Nanobody design against a DUF2384 domain

A largely helical surface that mixes exposed hydrophobic side chains with charged ones poses a double problem. A binder must cover the nonpolar patches closely without leaving nearby charges buried and unpartnered. Here the target is a DUF2384 domain-containing protein from an unclassified Sphingomonas, possibly just one domain of it, and the binder is a nanobody. All structures are models, and the effects on binding are estimates drawn from them that no experiment has tested.

Target sequence: MSNQALLRDFAPAALRAFWRIANRWKINEQQQMLVLGINDWAILQTWRSGDVEYLPNETTIRLSHVFGIFKAINTLLRKPGAADDWLWKSNEAPFLSGQSAMQKMLSGRLGDLEEVRRYLDSELGS

Starting nanobody: EVQLVESGGGLVQAGGSLRLSCVASGITIDDIPMAWYRQPPGNERDWVATILFGDTDYADSVKGRFTVSRDNAKNTLYLQMNSLEPEDTATYYCWDIENKIWGQGTLVTVSS

Backbone model:
């Protein structure tokens, strides 16, 4: 049996993981759309029902950053709730200039997700 | 390179239990979303369970009977299957969702 993932199973699997992260981060449906890079509420509802075979390429890239951010912050801050709290707190890091990492992640821009991920990966020593 | 190797399958009577293992190399599995899927003979694959850091989710058909866990020291994902039914007969695969890799699978046969 090949060890390659079946493409049509990826989208529902990735979204199942995302819904769990979104619940942890306490982001609402509009905020979830900003992270996923979609602007149609009906598409979000369809995806939440599990009726999704493929994700747009950009959404797939966005999810990779979300998973990387989740991994990195939960590795750095192991106390219950600390990772989630850190994401919402204002932050003096130069790239954030007093906004929170979550505010940047909710801009709707792919590059902002990537920048938060890159910052957290460097904190891990990657 | 990421490798996933499933084991622990076999023949078991209905009502019995079995524990599957998925040994990973090339990644630390407690840091990424992992899943169990199964493919019944002659049928499409079914999602079984997902785990992310210890947050677990299960298909309705296995809730209360199957449990996903991991051993960080052994970099191993487990699927504990209790109260097995003939409908659970399938080849079981573990998945690294982000890297889109699954193992070769392990066959579970549940006799009535």
């Amino acid at each position: 049996m090949s060890n390659q993932a079946l493409l049509r199973d990826f989208a529902p699997a990735a979204l199942r993981a995302f819904w769990r992260i979104a619940n942890r981060w306490k982001i609402n449906e509009q905020q979830q759309m900003l992270v996923l890079g979609i602007n149609d509420w009906a598409i979000l509802q369809t995806w939440r029902s599990g009726d999704v075979e493929y994700l747009p390429n950009e959404t797939t890239i966005r999810l990779s950053h979300v998973f990387g951010i989740f991994k990195a912050i939960n590795t750095l801050l192991r106390k219950p709730g600390a990772a989630d709290d850190w994401l919402w707190k204002s932050n003096e890091a130069p790239f954030l200039s007093g906004q929170s990492a979550m505010q940047k992640m909710l801009s709707g821009r792919l590059g902002d997700l990537e920048e938060v991920r890159r910052y957290l990966d460097s904190e891990l020593g990657s | 390179e990421v490798q996933l190797v499933e084991s622990g399958g076999g023949l078991v009577q209905a009502g019995g239990s079995l524990r599957l293992s998925c040994v990973a190399s090339g990644i630390t599995i407690d840091d990424i979303p992992m899943a169990w899927y199964r493919q019944p003979p002659g049928n499409e694959r079914d999602w079984v369970a997902t785990i992310l850091f210890g947050d677990t989710d299960y298909a309705d058909s296995v809730k209360g009977r199957f449990t996903v866990s991991r051993d960080n020291a052994k970099n191993t994902l487990y699927l504990q299957m209790n109260s097995l039914e003939p409908e659970d007969t399938a080849t079981y695969y573990c998945w690294d969702i982000e890297n889109k890799i699954w193992g070769q699978g392990t066959l579970v046969t549940v006799s009535s």

Numbering runs sequentially along each chain and follows no antibody scheme. The target presents a nonpolar face formed by Phe10, Ala13, Ala14, Ala17, Ile21, Phe67 and Phe70, flanked by Arg16, Arg20, Arg24, Lys71, Arg78 and Arg117. The nanobody meets it with its three CDR loops and with framework residues, including Tyr37, Trp47 and Trp102. Mutations are always in the nanobody. Each variant is built on and compared with the working design, initially the starting sequence, and its mutations are kept only if it comes out ahead.

Variant 1. With p.Asp55Gly, predicted binding is greatly reduced. Asp55, in CDR2, forms a salt bridge with target Arg20, and the variant has no reliable bound pose. Glycine removes the charge and frees the backbone, so a plausible reading is that the starting pose depends on this side chain to hold the loop against the arginine.

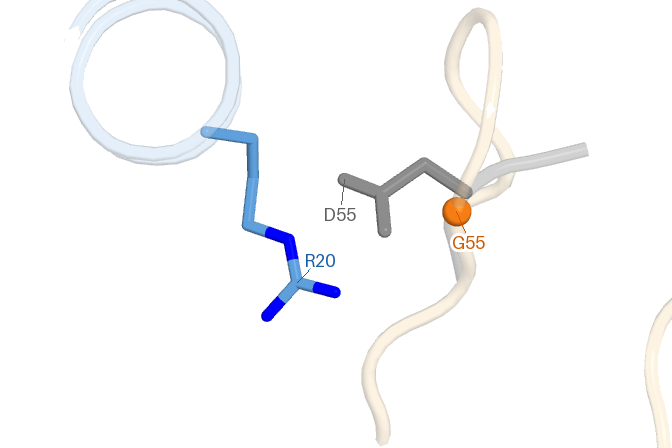
Close-up of p.Asp55Gly laid onto the earlier pose near target Arg20, with the old side chain gray, the new residue orange and the target blue. The close-ups each come from a single predicted structure, whose polar contacts are dashed; the description keeps to bonds found in a majority of the models.

Variant 2. The combination p.Leu52Phe + p.Phe53Tyr + p.Glu98Asp comes out behind in the prediction. In CDR2, Leu52 rests on target Ile21 and Phe70, and Phe53 on Phe70 and Asn74. In CDR3, Glu98 hydrogen-bonds to target Ser64 and touches Phe67. The variant's placement is uncertain; added bulk in CDR2 and the shorter reach of aspartate are both possible causes.

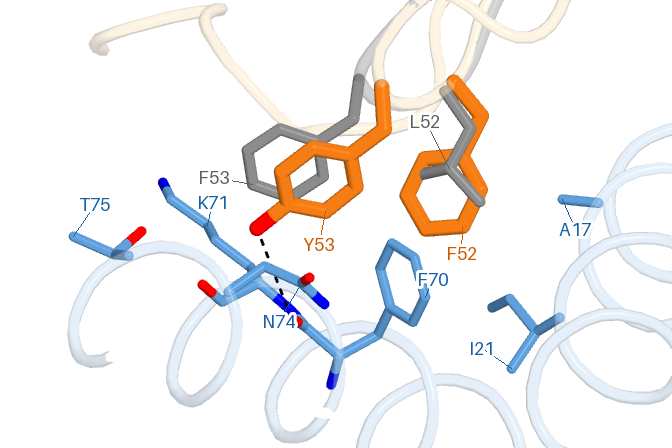
p.Leu52Phe and p.Phe53Tyr beside target Ile21, Phe70 and Asn74.

Variant 3. For p.Pro33Ser + p.Phe53Gly + p.Glu98Arg, predicted binding is sharply reduced, and no dependable pose emerges. The mutations remove the CDR1 proline ring from target Phe67, strip the aromatic ring from target Phe70, and put a positive charge near target Lys71 and Arg117. Any of these could be costly.

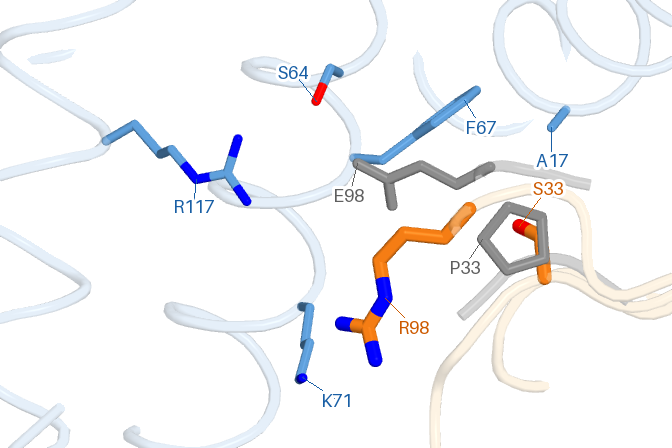
p.Pro33Ser and p.Glu98Arg laid onto the earlier pose, near target Phe67, Lys71 and Arg117.

Variant 4. Changing CDR3 by p.Ile97Val + p.Lys100Tyr + p.Ile101Thr reduces predicted binding. Ile97 covers target Ala13 and Ala14, Lys100 lies on Phe10, and Ile101 only grazes Asn3. Valine may be too short to cover the alanines, but the model cannot place this variant with confidence, so the cause stays open.

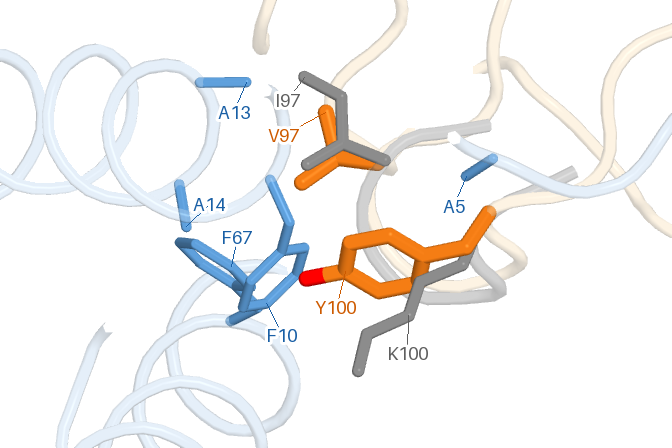
p.Ile97Val and p.Lys100Tyr laid onto the earlier pose, near target Phe10, Ala13 and Ala14.

Variant 5. The set p.Asp55Asn + p.Ile97Arg + p.Lys100Arg falls far behind in the prediction and finds no settled pose. Asparagine cannot preserve the salt bridge to target Arg20, and Arg97 brings a charge to the nonpolar patch at target Ala13 and Ala14. The change at 100 is chemically mild, though its effect cannot be separated from theirs.

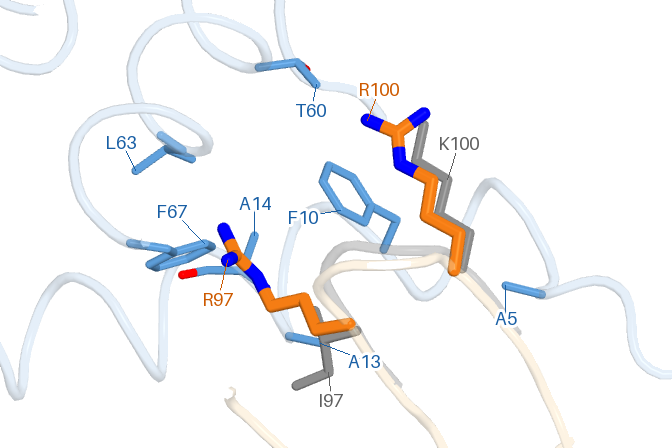
p.Ile97Arg and p.Lys100Arg laid onto the earlier pose, near target Phe10, Ala13 and Ala14.

Variant 6. With p.Leu52Gly + p.Phe53Tyr, predicted binding is much reduced. Both original side chains touch target Phe70. Glycine probably leaves a gap there and beside Ile21, while the tyrosine hydroxyl needs water or a polar partner. No trustworthy pose is available to distinguish these explanations.

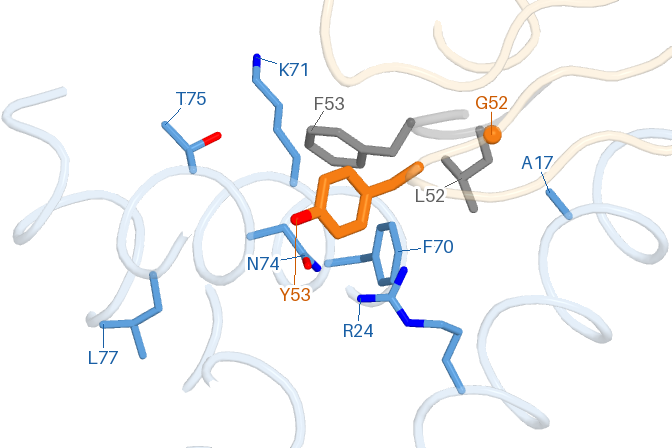
p.Leu52Gly and p.Phe53Tyr laid onto the earlier pose, near target Phe70 and Asn74.

Variant 7. The single mutation p.Asp55Lys comes out far behind in the prediction, again without a secure pose. It replaces the partner of target Arg20 with a like charge. Together with the glycine result, this suggests that the starting design needs an acid facing that arginine.

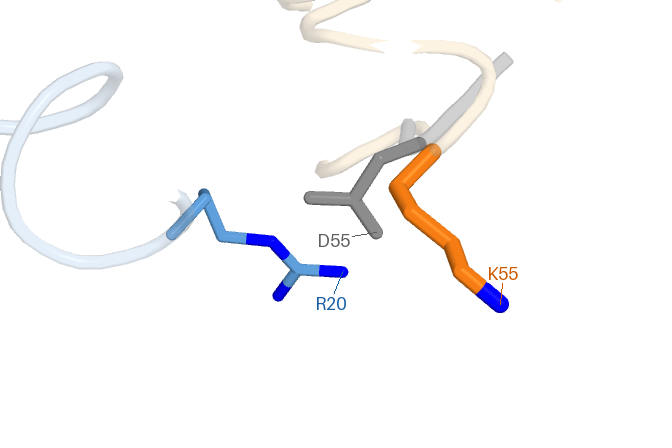
p.Asp55Lys laid onto the earlier pose, beside target Arg20.

Variant 8. Predicted binding is reduced by p.Lys100Gly. Lysine is charged only at its tip, and its hydrocarbon stem can cover a ring such as target Phe10. The variant's pose is unresolved, but losing that cover, or loosening CDR3, would account for the result.

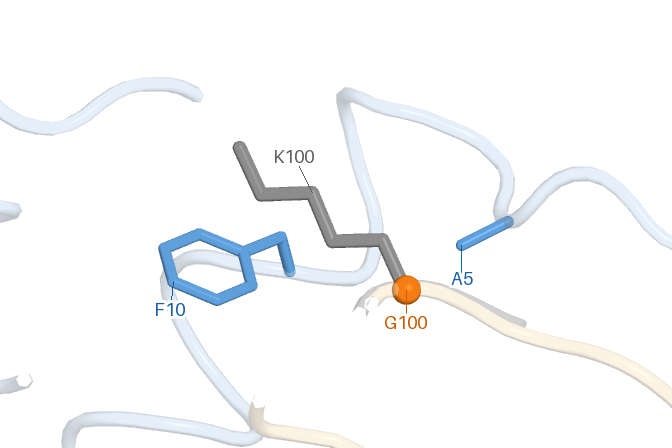
p.Lys100Gly laid onto the earlier pose, near target Ala5 and Phe10.

Variant 9. With p.Asp31Asn + p.Leu52Thr + p.Lys100Arg, predicted binding is improved. In CDR1, Asn31 keeps the aspartate's contact with target Lys71, reaches Asn74 and hydrogen-bonds to Thr75. Thr52 leaves target Phe70 and lies against Ala17, Arg20 and Ile21, while Arg100 stays on Phe10. The salt bridge to target Arg20 passes from binder Asp55 to Asp57, and binder Phe53 gains target Arg24. Binder Arg45 also loses its close approach to the like-charged target Arg8. The gain may reflect this general reseating, and no single mutation can be credited. All three enter the working design.

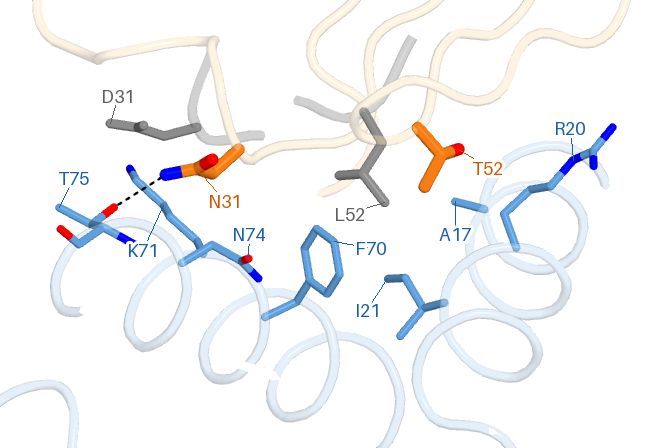
p.Asp31Asn and p.Leu52Thr among target Ala17, Arg20, Ile21, Lys71, Asn74 and Thr75.

Variant 10. Altering CDR2 by p.Thr52Ser + p.Phe53Trp + p.Asp55Glu greatly reduces predicted binding and leaves the pose in doubt. Serine lacks the threonine methyl group, tryptophan must fit where Phe53 meets target Arg24, Phe70 and Asn74, and glutamate lengthens the side chain against Arg20. Individually conservative substitutions may add up to a poor fit.

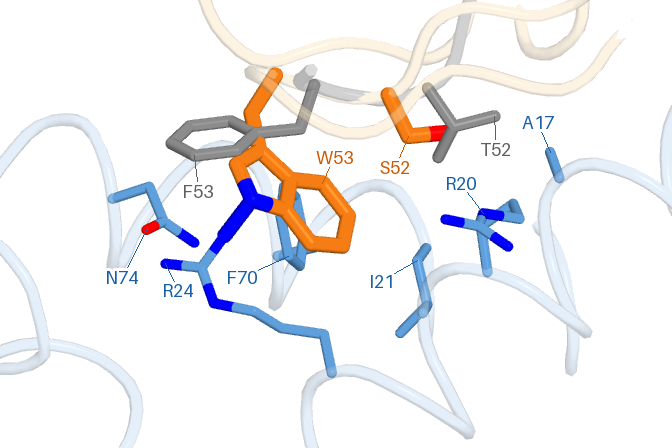
p.Thr52Ser and p.Phe53Trp near target Ala17, Ile21, Arg24 and Phe70.

Variant 11. The pair p.Thr28Arg + p.Ile97Phe comes out behind in the prediction. Residue 28, in CDR1, only brushes target Lys71 before and after. Phe97 retains target Ala13 and Ala14 and reaches Phe67, but loses the isoleucine's contact with Phe10. The nanobody shifts: its Asp55 and Asp57 pair with target Arg20 and Arg16, while its Asn31 loses Lys71 and Thr75, and its Arg45 loses the salt bridge to Asp9. The rigid ring may be what displaces it.

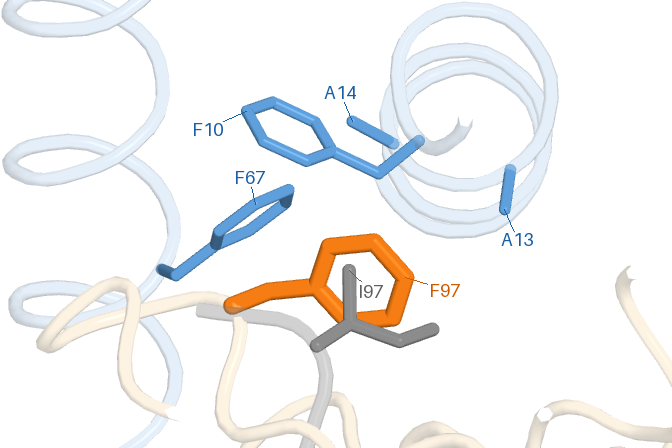
p.Ile97Phe among target Phe10, Ala13, Ala14 and Phe67.

Variant 12. Predicted binding is strongly reduced with p.Asn31Asp + p.Thr52Met + p.Glu98Lys, and the model gives no firm placement. Glu98 in the working design forms a salt bridge with target Arg117, which lysine would turn into repulsion. The other mutations disturb the residue bonded to target Thr75 and put a longer chain beside Ala17 and Ile21, so they may contribute too.

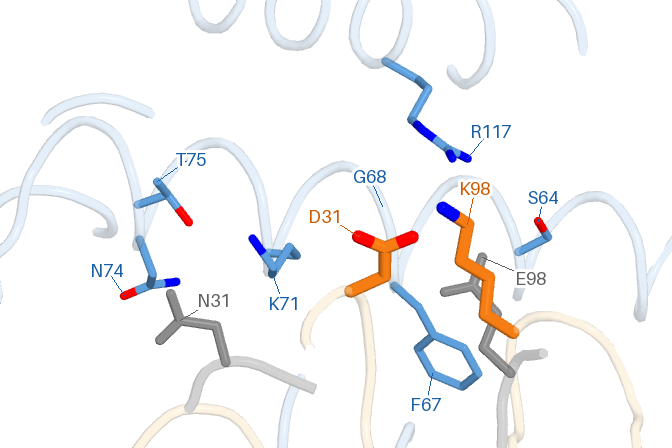
p.Asn31Asp and p.Glu98Lys near target Ser64, Lys71, Thr75 and Arg117.

Variant 13. On its own, p.Ile97Leu comes out ahead in the prediction. Isoleucine touches target Phe10, Ala13 and Ala14; leucine gives up Ala14 and reaches Phe67. Binder Tyr37 and Trp47 now contact target Ala13, which binder Trp95 leaves, and binder Glu98 gains a backbone hydrogen bond with target Ser64. The two side chains are isomers, so shape is the likely explanation: branching farther from the backbone seems to let leucine fit between both phenylalanines. Leu97 joins the working design.

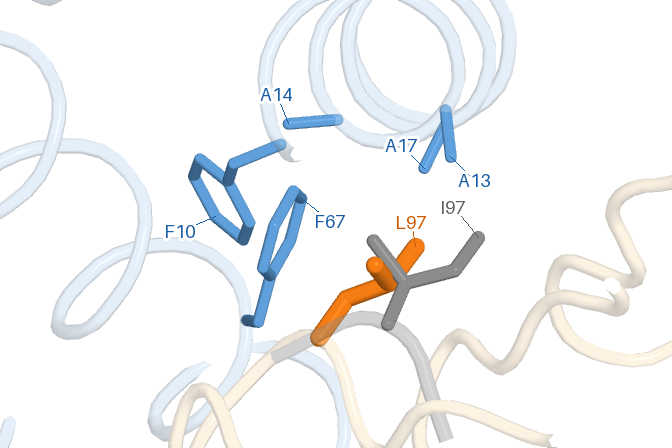
p.Ile97Leu among target Phe10, Ala13, Ala14 and Phe67.

Variant 14. For p.Asp57Ala + p.Leu97Ile + p.Glu98Leu, predicted binding is heavily reduced, with no convincing pose. Asp57 in CDR2 pairs with target Arg20, and Glu98 now pairs with both Lys71 and Arg117. The variant removes these salt bridges and also undoes the leucine substitution at 97. Leaving the target's charges unpartnered probably adds to the cost of that reversal.

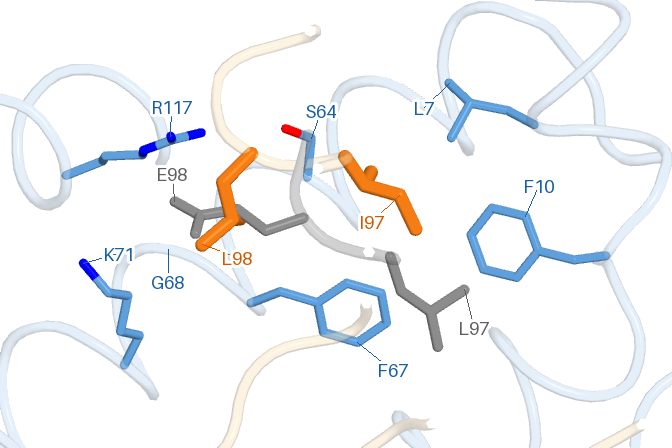
p.Leu97Ile and p.Glu98Leu near target Phe10, Phe67, Lys71 and Arg117.

Variant 15. With p.Ile32Ala + p.Asp55His, predicted binding is improved. Ala32, in CDR1, touches target Lys71 as isoleucine does, and His55 lies against Arg20 as aspartate does. Binder Thr28 gains a backbone hydrogen bond with target Lys71, and binder Pro33 loses contact with Ala17. These small differences do not clearly explain the gain. Unlike in the starting design, Asp57 now supplies the salt bridge to target Arg20, which may be why the acid at 55 can go. Both mutations are carried forward.

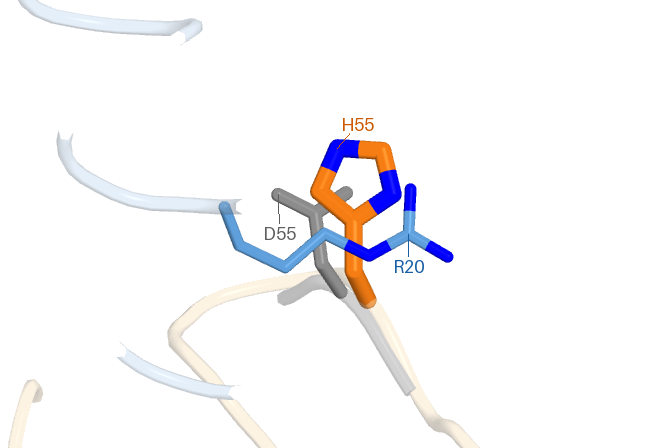
p.Asp55His beside target Arg20.

Variant 16. The mutation p.Asp30Gly comes out behind in the prediction. Asp30, in CDR1, forms a salt bridge with Arg78 in a target loop, whereas glycine makes no persistent contact. Binder Asn31 also loses target Lys71, and binder Trp47 loses Ala13, although Pro33 regains Ala17. The charge pair appears to secure this edge of the interface.

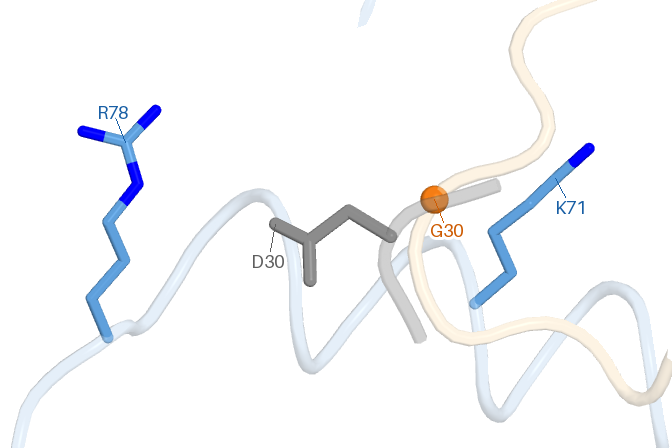
p.Asp30Gly near target Lys71 and Arg78.

Variant 17. Predicted binding is greatly reduced by p.Thr28Gln + p.Leu97Tyr + p.Arg100Leu. Gln28 loses the backbone hydrogen bond with target Lys71. Tyr97 keeps the leucine's contacts and adds target Ala14. Leu100 rests on target Thr60 and Ser64, giving up the arginine's contact with Phe10 and its hydrogen bond to Thr60. Binder Tyr37 loses its hydrogen bond to the backbone of target Asp9. Wider contact at 97 evidently does not offset these losses, and the large ring may help cause them.

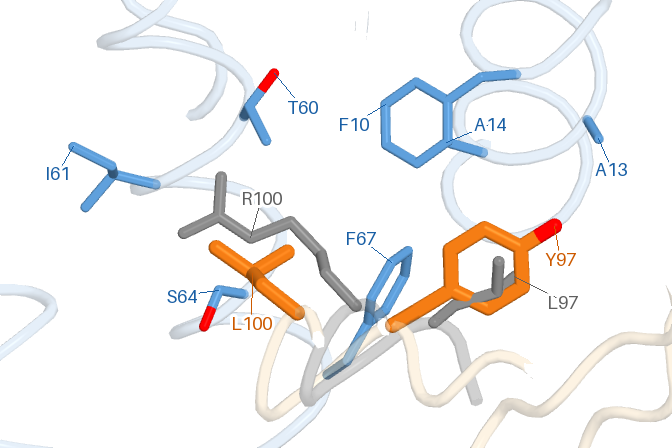
p.Leu97Tyr and p.Arg100Leu near target Phe10, Ala14, Thr60, Ser64 and Phe67.

Variant 18. The CDR1 set p.Thr28Arg + p.Asn31Arg + p.Ala35Ser lands far behind in the prediction. Arg28 retains the backbone hydrogen bond with target Lys71, and residue 35 remains barely in touch with Ala13. Arg31 hydrogen-bonds to the backbone of target Asn74, but leaves Lys71 and approaches the like-charged Arg78. Binder Thr52 also loses target Ile21. Added positive charge at an already basic edge is a likely cause.

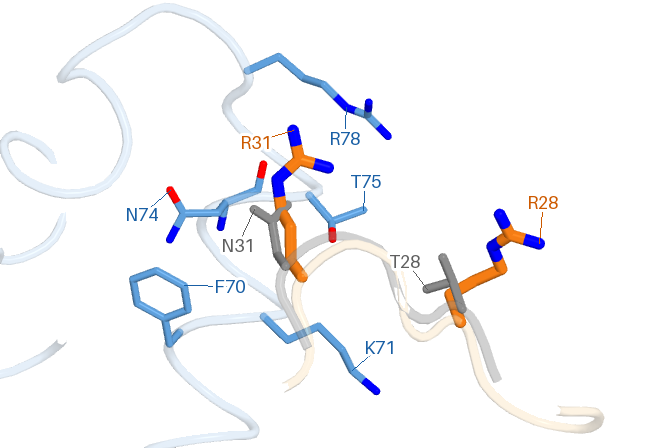
p.Thr28Arg and p.Asn31Arg near target Lys71, Asn74 and Arg78.

Variant 19. With p.Thr52Tyr + p.Leu97Ala + p.Arg100Tyr, predicted binding is sharply reduced. Tyr52 gains a hydrogen bond to target Arg20 but loses Ile21. Ala97 keeps only target Phe67, giving up Phe10 and Ala13. Tyr100 also leaves Phe10, lying against target Ser64 and Thr60 and bonding to the latter's backbone. The new polar contacts apparently cannot repay the loss of nonpolar packing.

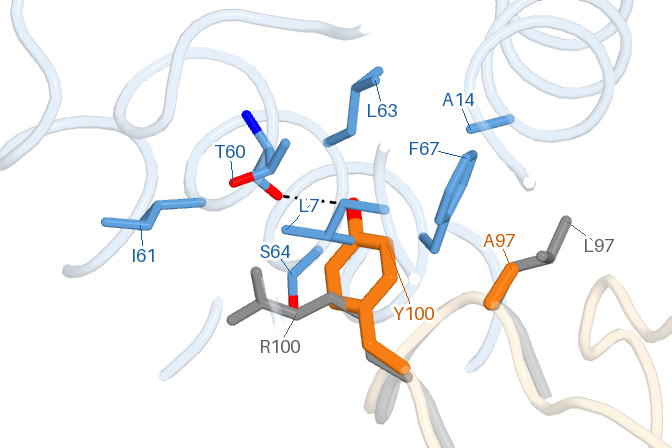
p.Leu97Ala and p.Arg100Tyr near target Ala14, Thr60, Ser64 and Phe67.

The best design overall is variant 15, which carries p.Asp31Asn + p.Ile32Ala + p.Leu52Thr + p.Asp55His + p.Ile97Leu + p.Lys100Arg. It comes out far ahead of the start in the prediction, and its interface is modeled with confidence.

Final nanobody: EVQLVESGGGLVQAGGSLRLSCVASGITIDNAPMAWYRQPPGNERDWVATITFGHTDYADSVKGRFTVSRDNAKNTLYLQMNSLEPEDTATYYCWDLENRIWGQGTLVTVSS

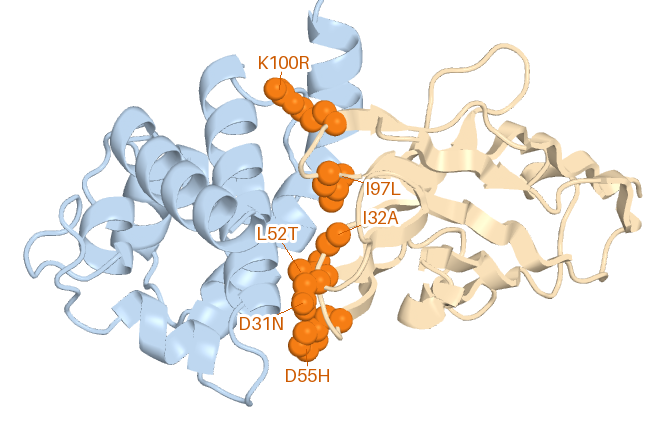
The whole final complex, with the target pale blue, the nanobody pale orange and the side chains that differ from the start as orange spheres.

At the center of this site, the predictions favor a well-shaped aliphatic side chain at binder position 97, with leucine spanning target Phe10, Ala13 and Phe67. Position 100 appears to need a long side chain over target Phe10, and arginine there also bonds to Thr60. In CDR2, the favored arrangement is a compact Thr52 against target Ala17 and Ile21, with Phe53 on Phe70. Binder Pro33, Tyr37, Trp47 and Trp95 complete the packing, although the last three are never varied.

Around the rim, the predictions favor acids facing the target's basic residues: binder Asp30 for Arg78, Asp57 for Arg20, and Glu98 for Lys71 and Arg117. Neutral Asn31 and small Ala32 suit the neighborhood of target Lys71, and His55 is accommodated once Asp57 pairs with Arg20. Only Leu97, Asp30, and the starting Asp55 and Lys100 are supported by single mutations; the other preferences rest on combinations and modeled contacts. The predictions argue against extra positive charge at binder positions 31, 55 and 98, against aromatic, charged or very small residues at 97, and against glycine in place of a side chain that holds a contact.